Target: Protein-export protein SecB, from Morganellaceae.

Target sequence: MEFTITKANVSEIKLEENTSNAKSNITITSFYFVDQKDKKNIKATMETVLLITGTLELSFKYNFFLKFKKEISNSKLNDFMAEINFHRLAYPYIRTYIVNLLNMSGLDMLNTKDLPLTPKF

Starting binder sequence: EWEPVNATIKSNDKDAFLRRVEEVAEEIVERNKDKGLLIPVEKKKYKDDDGDDLYQAEIEIYSAEDFKKLPKGEKLDKLNGYNYYKSKLQ

Predicted structure:
């Protein structure tokens, strides 16, 4: 099964100061959507929540638009995305966005060692 | 117009992971109340390439009709080996 990423964007960005004692972490939730007008078109929404202990919480949706060569059934889509490990494919984009956003927000003093961005999904 | 399917959750922290799984499953139930959906949730722990712990969940969404169409062995696996949620018929 072959596909291309035709476009991507970020939406619903929320950055808040946070005093939580929870350990710094990153959680990424994928939701997959099929375009009912053209079932070769898939949207993968990667909902990301980043927590940095006692500092901030950042959340956003990273939307990837995929064009498949052939239609894919709803029943097979999630298994296929898991098989190719779309989280791993998407993560470099998500990580880069996080670093850039924090830098532009005046938070570039955060050491990358202190950020929970090292997981290899 | 987009039609949603399953969800996958990955996290590097067990507590954040478990909270997110519950949050997503409950959102799916609430969004689909009155539809009688079965929502199996499979959770597992694994190691990344560096040997660090990661947590993964697969959340599937079935109507009663679609669930009945699954092979008997698969239905038993999802009922016996999974945590699951139900959205009530009204």
């Amino acid at each position: 099964m072959e596909f291309t990423i035709t476009k991507a964007n970020v939406s619903e960005i929320k950055l808040e100061e946070n005093t939580s004692n929870a350990k710094s972490n990153i959680t990424i939730t994928s939701f997959y959507f099929v375009d009912q007008k053209d079932k070769k078109n898939i949207k993968a929404t990667m909902e990301t929540v980043l927590l940095i202990t006692g500092t901030l919480e950042l959340s956003f949706k990273y939307n990837f638009f995929l064009k498949f060569k052939k239609e894919i059934s709803n029943s097979k889509l999630n298994d296929f995305m898991a098989e190719i490990n779309f989280h791993r494919l998407a993560y470099p984009y998500i990580r880069t966005y996080i670093v850039n956003l924090l830098n532009m927000s005046g938070l570039d003093m955060l050491n990358t060692k202190d950020l929970p961005l090292t997981p290899k999904f | 117009e987009w039609e949603p399917v399953n969800a996958t959750i990955k996290s590097n922290d067990k507590d954040a992971f478990l909270r997110r799984v519950e949050e997503v499953a409950e959102e799916i139930v609430e969004r689909n109340k009155d539809k009688g959906l079965l929502i199996p949730v499979e959770k597992k722990k694994y190691k990344d390439d560096d040997g660090d712990d990661l947590y993964q969940a697969e959340i599937e969404i079935y109507s009663a009709e679609d669930f009945k169409k699954l092979p008997k062995g698969e239905k038993l696996d999802k009922l016996n080996g999974y945590n699951y949620y139900k959205s009530k018929l009204q």

The structures and binding effects described here were all computed by models; none was measured in an experiment.

## Mutant 1: A16S, R20K

The A16S, R20K variant would presumably show binding on par with the parent's, so the parent stayed as it was. Both mutations were on the binder's helix 1. A16 had only grazed the target's N25 and T27; S16 formed an H-bond to N25. R20 had lain against T27, H-bonded to T29 and formed a salt bridge with E47. K20 kept the salt bridge and the T27 contact but lost the H-bond. Lysine keeps arginine's positive charge, which probably explains why the bridge to the acidic E47 survived.

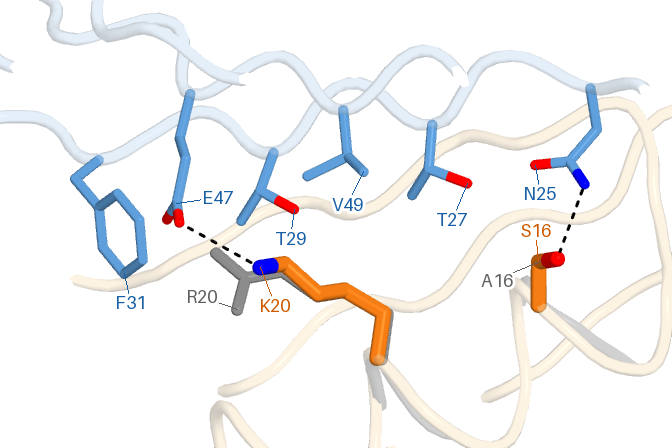
Mutations A16S and R20K near target residues N25, T27, T29 and E47, with the old side chains in gray, the new ones in orange and the target in blue. These views use one predicted model apiece and draw its polar contacts as dashes; the description keeps to bonds found in a majority of the models.

## Mutant 2: A16G, D50T

With A16G and D50T, the binder's predicted affinity for the target fell, and the parent was kept. On helix 1, G16 lost even the faint touch that A16 had made. In a binder loop, D50 had packed against the target's K120 and paired with it in a salt bridge; T50 only brushed P119. Threonine has no charge to offer a lysine, so the lost bridge is a likely contributor, though the two mutations were not separated. A new backbone H-bond between the binder's N6 and the target's Y32 did not make up for the change.

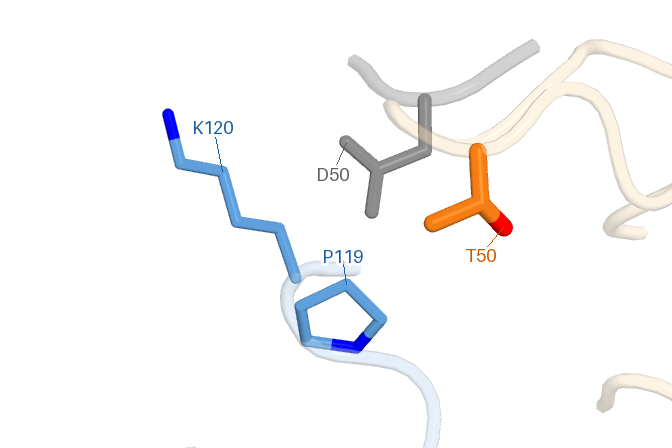
Mutation D50T beside target residues P119 and K120.

## Mutant 3: N12D, L38F

Here N12D and L38F were predicted to keep binding steady, and the parent remained in place. N12 sat in the loop after the binder's strand 1, packed on the target's N25 and P119 and H-bonded to I26 through both its backbone and its side chain. D12 kept every one of these contacts. Asparagine and aspartate are close in size, which fits the unchanged picture. L38, on strand 2, did not touch the target, and neither did F38.

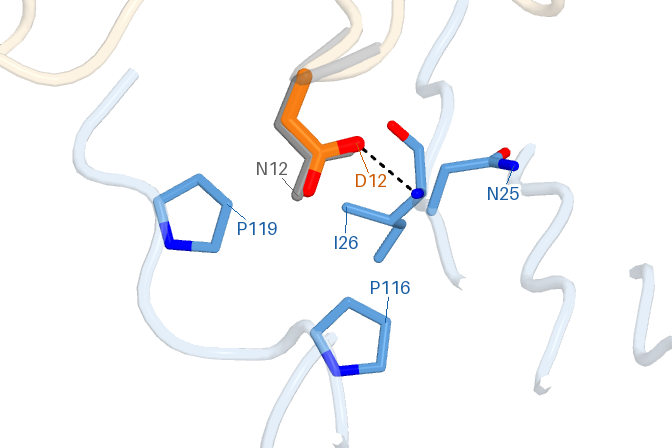
Mutation N12D near target residues N25, I26 and P119.

## Mutant 4: R20K, L54N

With R20K and L54N, the binder appeared in the model to bind the target less tightly, so the parent was not replaced. On helix 1, K20 again kept the salt bridge to the target's E47 and lost the H-bond to T29. On strand 3, L54 had packed on P119 and F121; N54 made only slight contact with K120 and F121. Swapping a greasy side chain for a polar one probably weakened this nonpolar contact. K20 had also been present in mutant 1, where binding held, so N54 is the likelier cause, but it was not tested alone.

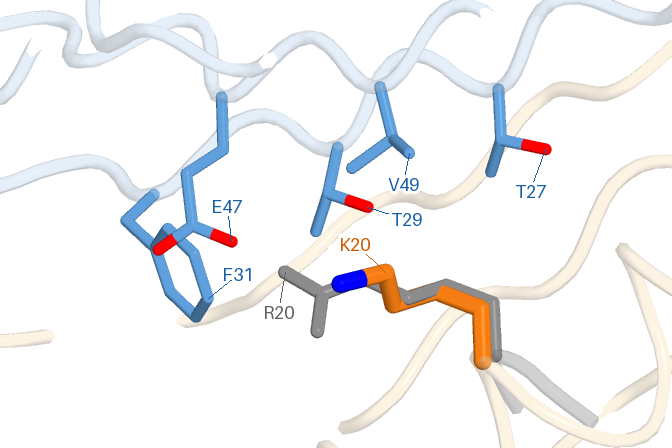
Mutation R20K near target residues T27, T29 and E47.

## Mutant 5: A7V, T8V

A7V, T8V vs. the parent: predicted stronger. This mutant became the new parent. Both residues sat on strand 1, the binder strand that pairs with the target through its backbone. V7 stayed packed on F31, as A7 had been. V8 kept the paired backbone H-bond with S30 and the contact with H87, gave up a second backbone H-bond to S30, and added packing on Y32. The larger, nonpolar valines may suit the aromatic F31 and Y32 better. The two mutations came together, so neither can be credited alone. N6 also gained a backbone H-bond with Y32.

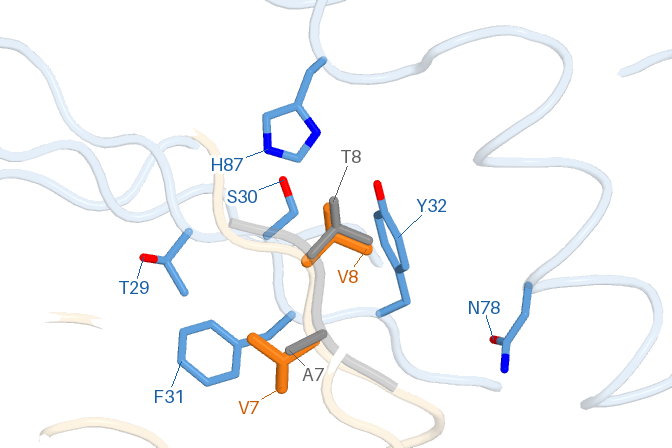
Mutations A7V and T8V near target residues S30, F31, Y32 and H87.

## Mutant 6: E3F, S11Y

The E3F, S11Y variant was predicted to show far weaker binding than the parent, which was retained. Both residues were on strand 1. E3 had H-bonded to the target's Q36; F3 lost that bond but kept its backbone pairing with V34 and its packing on Q36. S11 had H-bonded through its side chain to T27 and to the backbone of I26. Y11 only packed on T27. Nearby, K10 lost its backbone H-bond with I28 and N12 its packing on N25. The bulky tyrosine may have disturbed this end of the strand, although the two mutations were not separated.

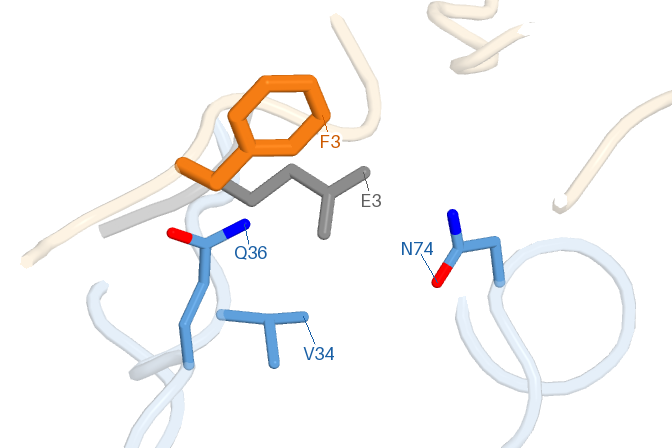
Mutation E3F near target residues V34 and Q36.

## Mutant 7: P4L, K78R

With P4L and K78R, the binder's predicted affinity for the target rose, and this mutant became the new parent. P4, on strand 1, had packed on the target's F33. L4 packed on both F33 and F31. Leucine is larger than proline and just as nonpolar, which probably suits a pair of phenylalanines. The binder's residue 78, on helix 3, touched nothing on the target before or after, so L4 is the more likely source of the gain. E3's H-bond to Q36 was absent here, which suggests that this bond is not essential.

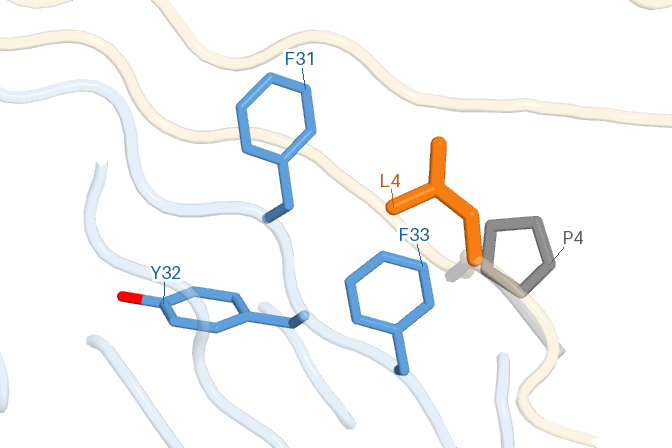
Mutation P4L near target residues F31 and F33.

## Mutant 8: N6M, E60D

Here N6M and E60D were predicted to lower binding, and the parent stayed. On strand 1, N6 had paired with Y32 through its backbone, H-bonded to the target's N78 and packed on it. M6 kept the pairing, lost the N78 H-bond and spread its packing over Y32, L77, N78 and M81. On strand 3, E60 had made no steady contact, while D60 H-bonded to N78. The contacts do not explain the drop: on paper, as much was gained as lost.

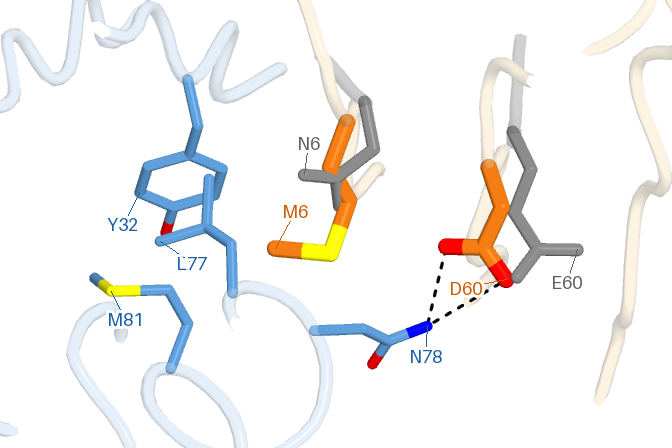
Mutations N6M and E60D near target residues Y32, L77, N78 and M81.

## Mutant 9: N6M, K10I

With N6M and K10I, the binder appeared in the model to bind the target just as tightly, and the parent was unchanged. M6 again exchanged the H-bond to the target's N78 for packing, this time on Y32, N78 and M81. K10, also on strand 1, had paired with I28 through its backbone and packed on H87 and F121; I10 did the same. The contacts here seem to need bulk more than lysine's charge. E60, unmutated, now H-bonded to N78, while D48 lost its H-bond to the backbone of K120.

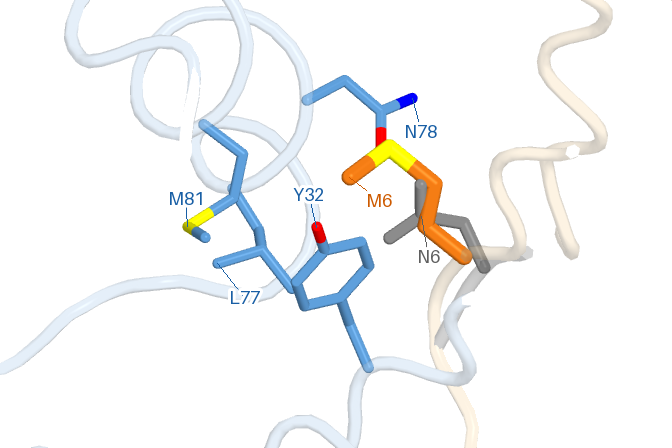
Mutation N6M near target residues Y32, N78 and M81.

## Mutant 10: V21T, L54I

V21T, L54I vs. the parent: predicted equivalent, with no change of parent. V21, on helix 1, had no steady contact with the target, and T21 had none either. On strand 3, L54 had packed on P119 and F121; I54 held on to F121 alone. Isoleucine is as nonpolar as leucine, which may be why the loss of P119 cost nothing visible, in contrast to the asparagine tried here earlier.

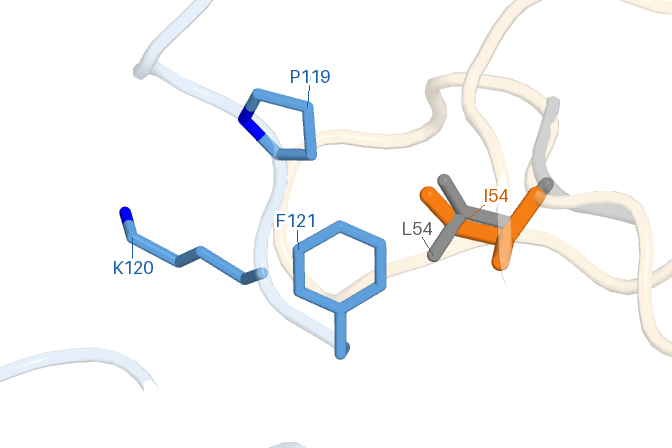
Mutation L54I near target residues P119 and F121.

## Mutant 11: K10I, D66E

The K10I, D66E variant would presumably show binding on par with the parent's, and the parent was kept. I10 preserved K10's backbone pairing with I28 and its packing on the target's H87 and F121. D66, on helix 2, was clear of the target, as was E66. Elsewhere, E3 gained an H-bond to Q36, while N12 lost its packing on P119 and D48 its H-bond to K120's backbone. These small exchanges left no net effect in the prediction.

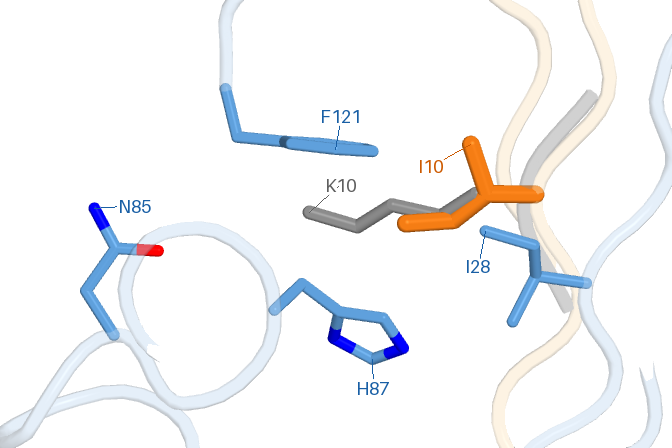
Mutation K10I near target residues I28, H87 and F121.

## Mutant 12: N6M, L54I

With N6M and L54I, the predicted affinity of the binder stayed where it was, as did the parent. M6 kept its backbone pairing with Y32 and packed on Y32 and N78 without the side-chain H-bond to N78. I54 again touched F121 but not P119. The added nonpolar contact from methionine may offset the lost H-bond. With M6 tolerated here and alongside I10, E60D looks the more suspect half of mutant 8.

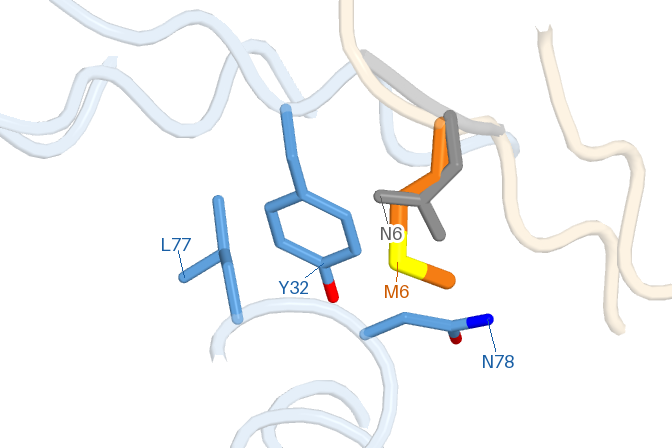
Mutation N6M near target residues Y32 and N78.

## Mutant 13: E1V, R20L

Here E1V and R20L were predicted to keep binding steady, and the parent was not replaced. At the start of the binder, E1 had paired with the target's Q36 through its backbone, and V1 did too. On helix 1, R20 had packed on T27 and T29, H-bonded to T29 and bridged to E47. L20, uncharged, lost the bridge and the H-bond and only skimmed the two threonines. The level result suggests that these R20 contacts contribute little in the model.

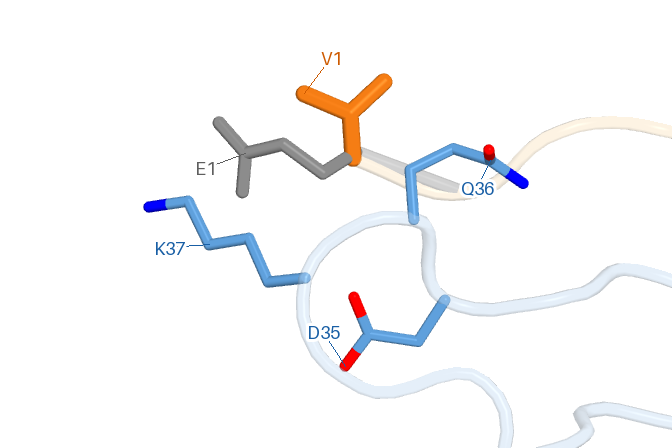
Mutation E1V near target residue Q36.

## Mutant 14: E1Q, V8D

With E1Q and V8D, the binder appeared in the model to bind the target just as tightly, and the parent stood. Q1 kept the backbone pairing with Q36 and added packing on D35. On strand 1, V8 had packed on Y32 and H87. D8 lost Y32, stayed on H87, kept its backbone pairing with S30 and gained a backbone H-bond to H87. That new bond may have balanced the lost nonpolar contact, so valine is not strictly required at this position.

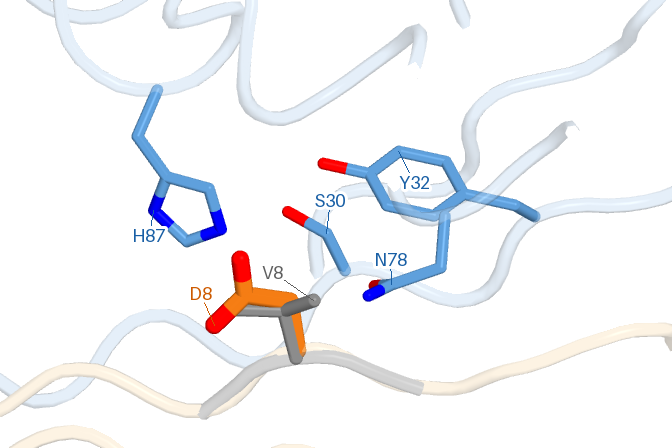
Mutation V8D near target residues S30, Y32 and H87.

## Mutant 15: K10I, D50N

K10I, D50N vs. the parent: predicted equivalent, and the parent remained. I10 once more matched K10's contacts with I28, H87 and F121. In the loop, D50 had packed on K120 and formed a salt bridge with it. N50, with no charge, lost both but H-bonded to the backbone of T118. That replacement bond may explain why asparagine was tolerated, whereas T50 had found only a faint touch on P119.

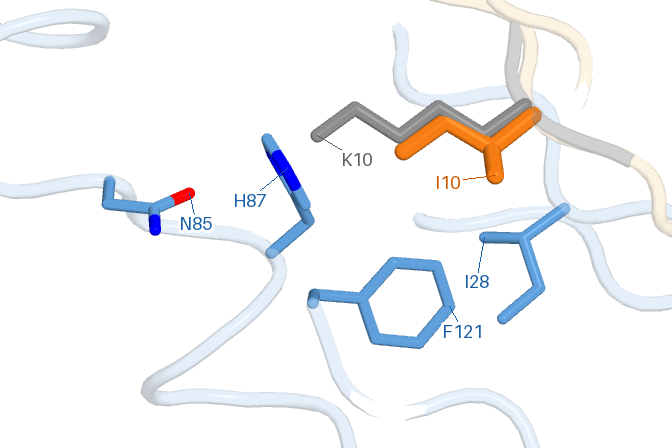
Mutation K10I near target residues I28, H87 and F121.

## Mutant 16: N6E, E58T

The N6E, E58T variant would presumably show binding on par with the parent's, so the parent did not change. On strand 1, E6 kept the pairing with Y32, packed on Y32 and N78, and H-bonded to the backbone of N78. On strand 3, E58 had H-bonded to N78, but the shorter T58 barely reached it. D48 and D50 also lost their contacts with K120, apart from D50's packing. E6's contacts and a new H-bond from E3 to Q36 may have compensated.

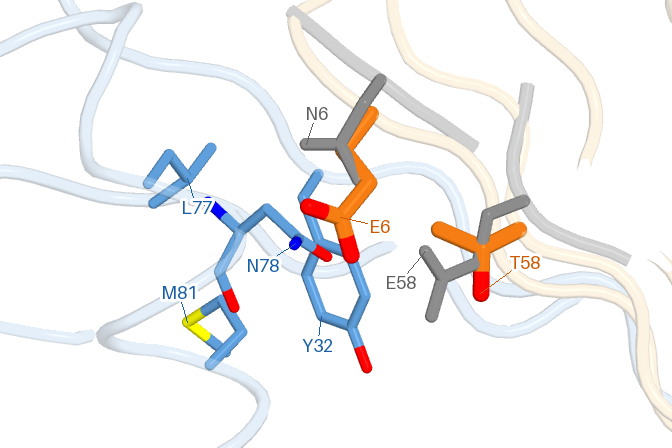
Mutations N6E and E58T near target residues Y32 and N78.

## Mutant 17: E1Q, L4I

With E1Q and L4I, the predicted affinity of the binder stayed where it was, and the parent was kept. Q1 held the backbone pairing with Q36. On strand 1, L4 had packed on F31 and F33, while I4 packed on F33 only. Both side chains are nonpolar and similar in size, which probably explains the level result. E3 regained its H-bond to Q36.

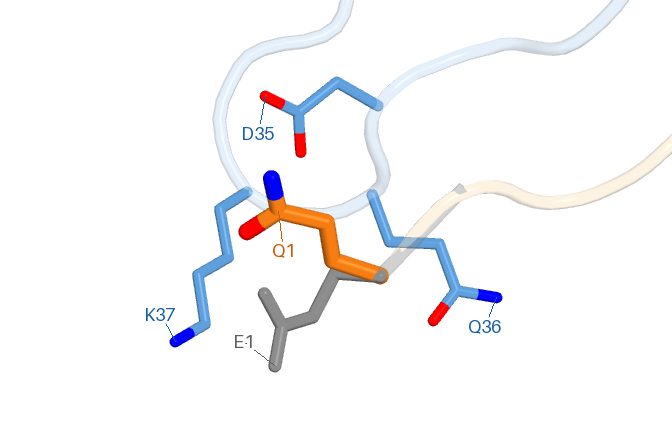
Mutation E1Q near target residue Q36.

## The final design

The best design overall was mutant 7, which carried A7V, T8V, P4L and K78R and was predicted to bind more strongly than the starting design.

Final binder sequence: EWELVNVVIKSNDKDAFLRRVEEVAEEIVERNKDKGLLIPVEKKKYKDDDGDDLYQAEIEIYSAEDFKKLPKGEKLDRLNGYNYYKSKLQ

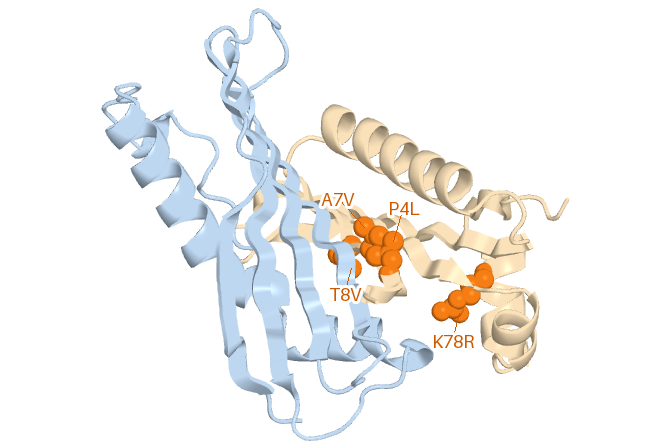
The whole final complex, with the target in pale blue, the binder in pale orange and the side chains that differ from the start as orange spheres.

## What this target wants from a binder

The predictions favor a binder whose strand 1 pairs, backbone to backbone, with the target's I26 to Q36. Along that strand, nonpolar side chains suit positions 4 and 7, which face F31 and F33: leucine at 4 probably helped, and isoleucine held level. Valine at 7 and 8 helped as a pair, though aspartate at 8 was also tolerated. W2 packs broadly on F33, V34 and their neighbors, but was never varied.

Position 11 is best left small and polar, since S11Y was part of the steepest predicted loss; E3F shared in it, so the blame is unsettled. Positions 1, 6 and 10 accepted varied side chains while their backbone pairing held.

At the edge, position 54 favors a nonpolar side chain against F121, and asparagine there is best avoided. Position 50 favors a side chain that can bond near K120: aspartate or asparagine, rather than threonine. R20's salt bridge to E47 looks dispensable. E60D is a doubtful choice, for reasons the contacts do not show.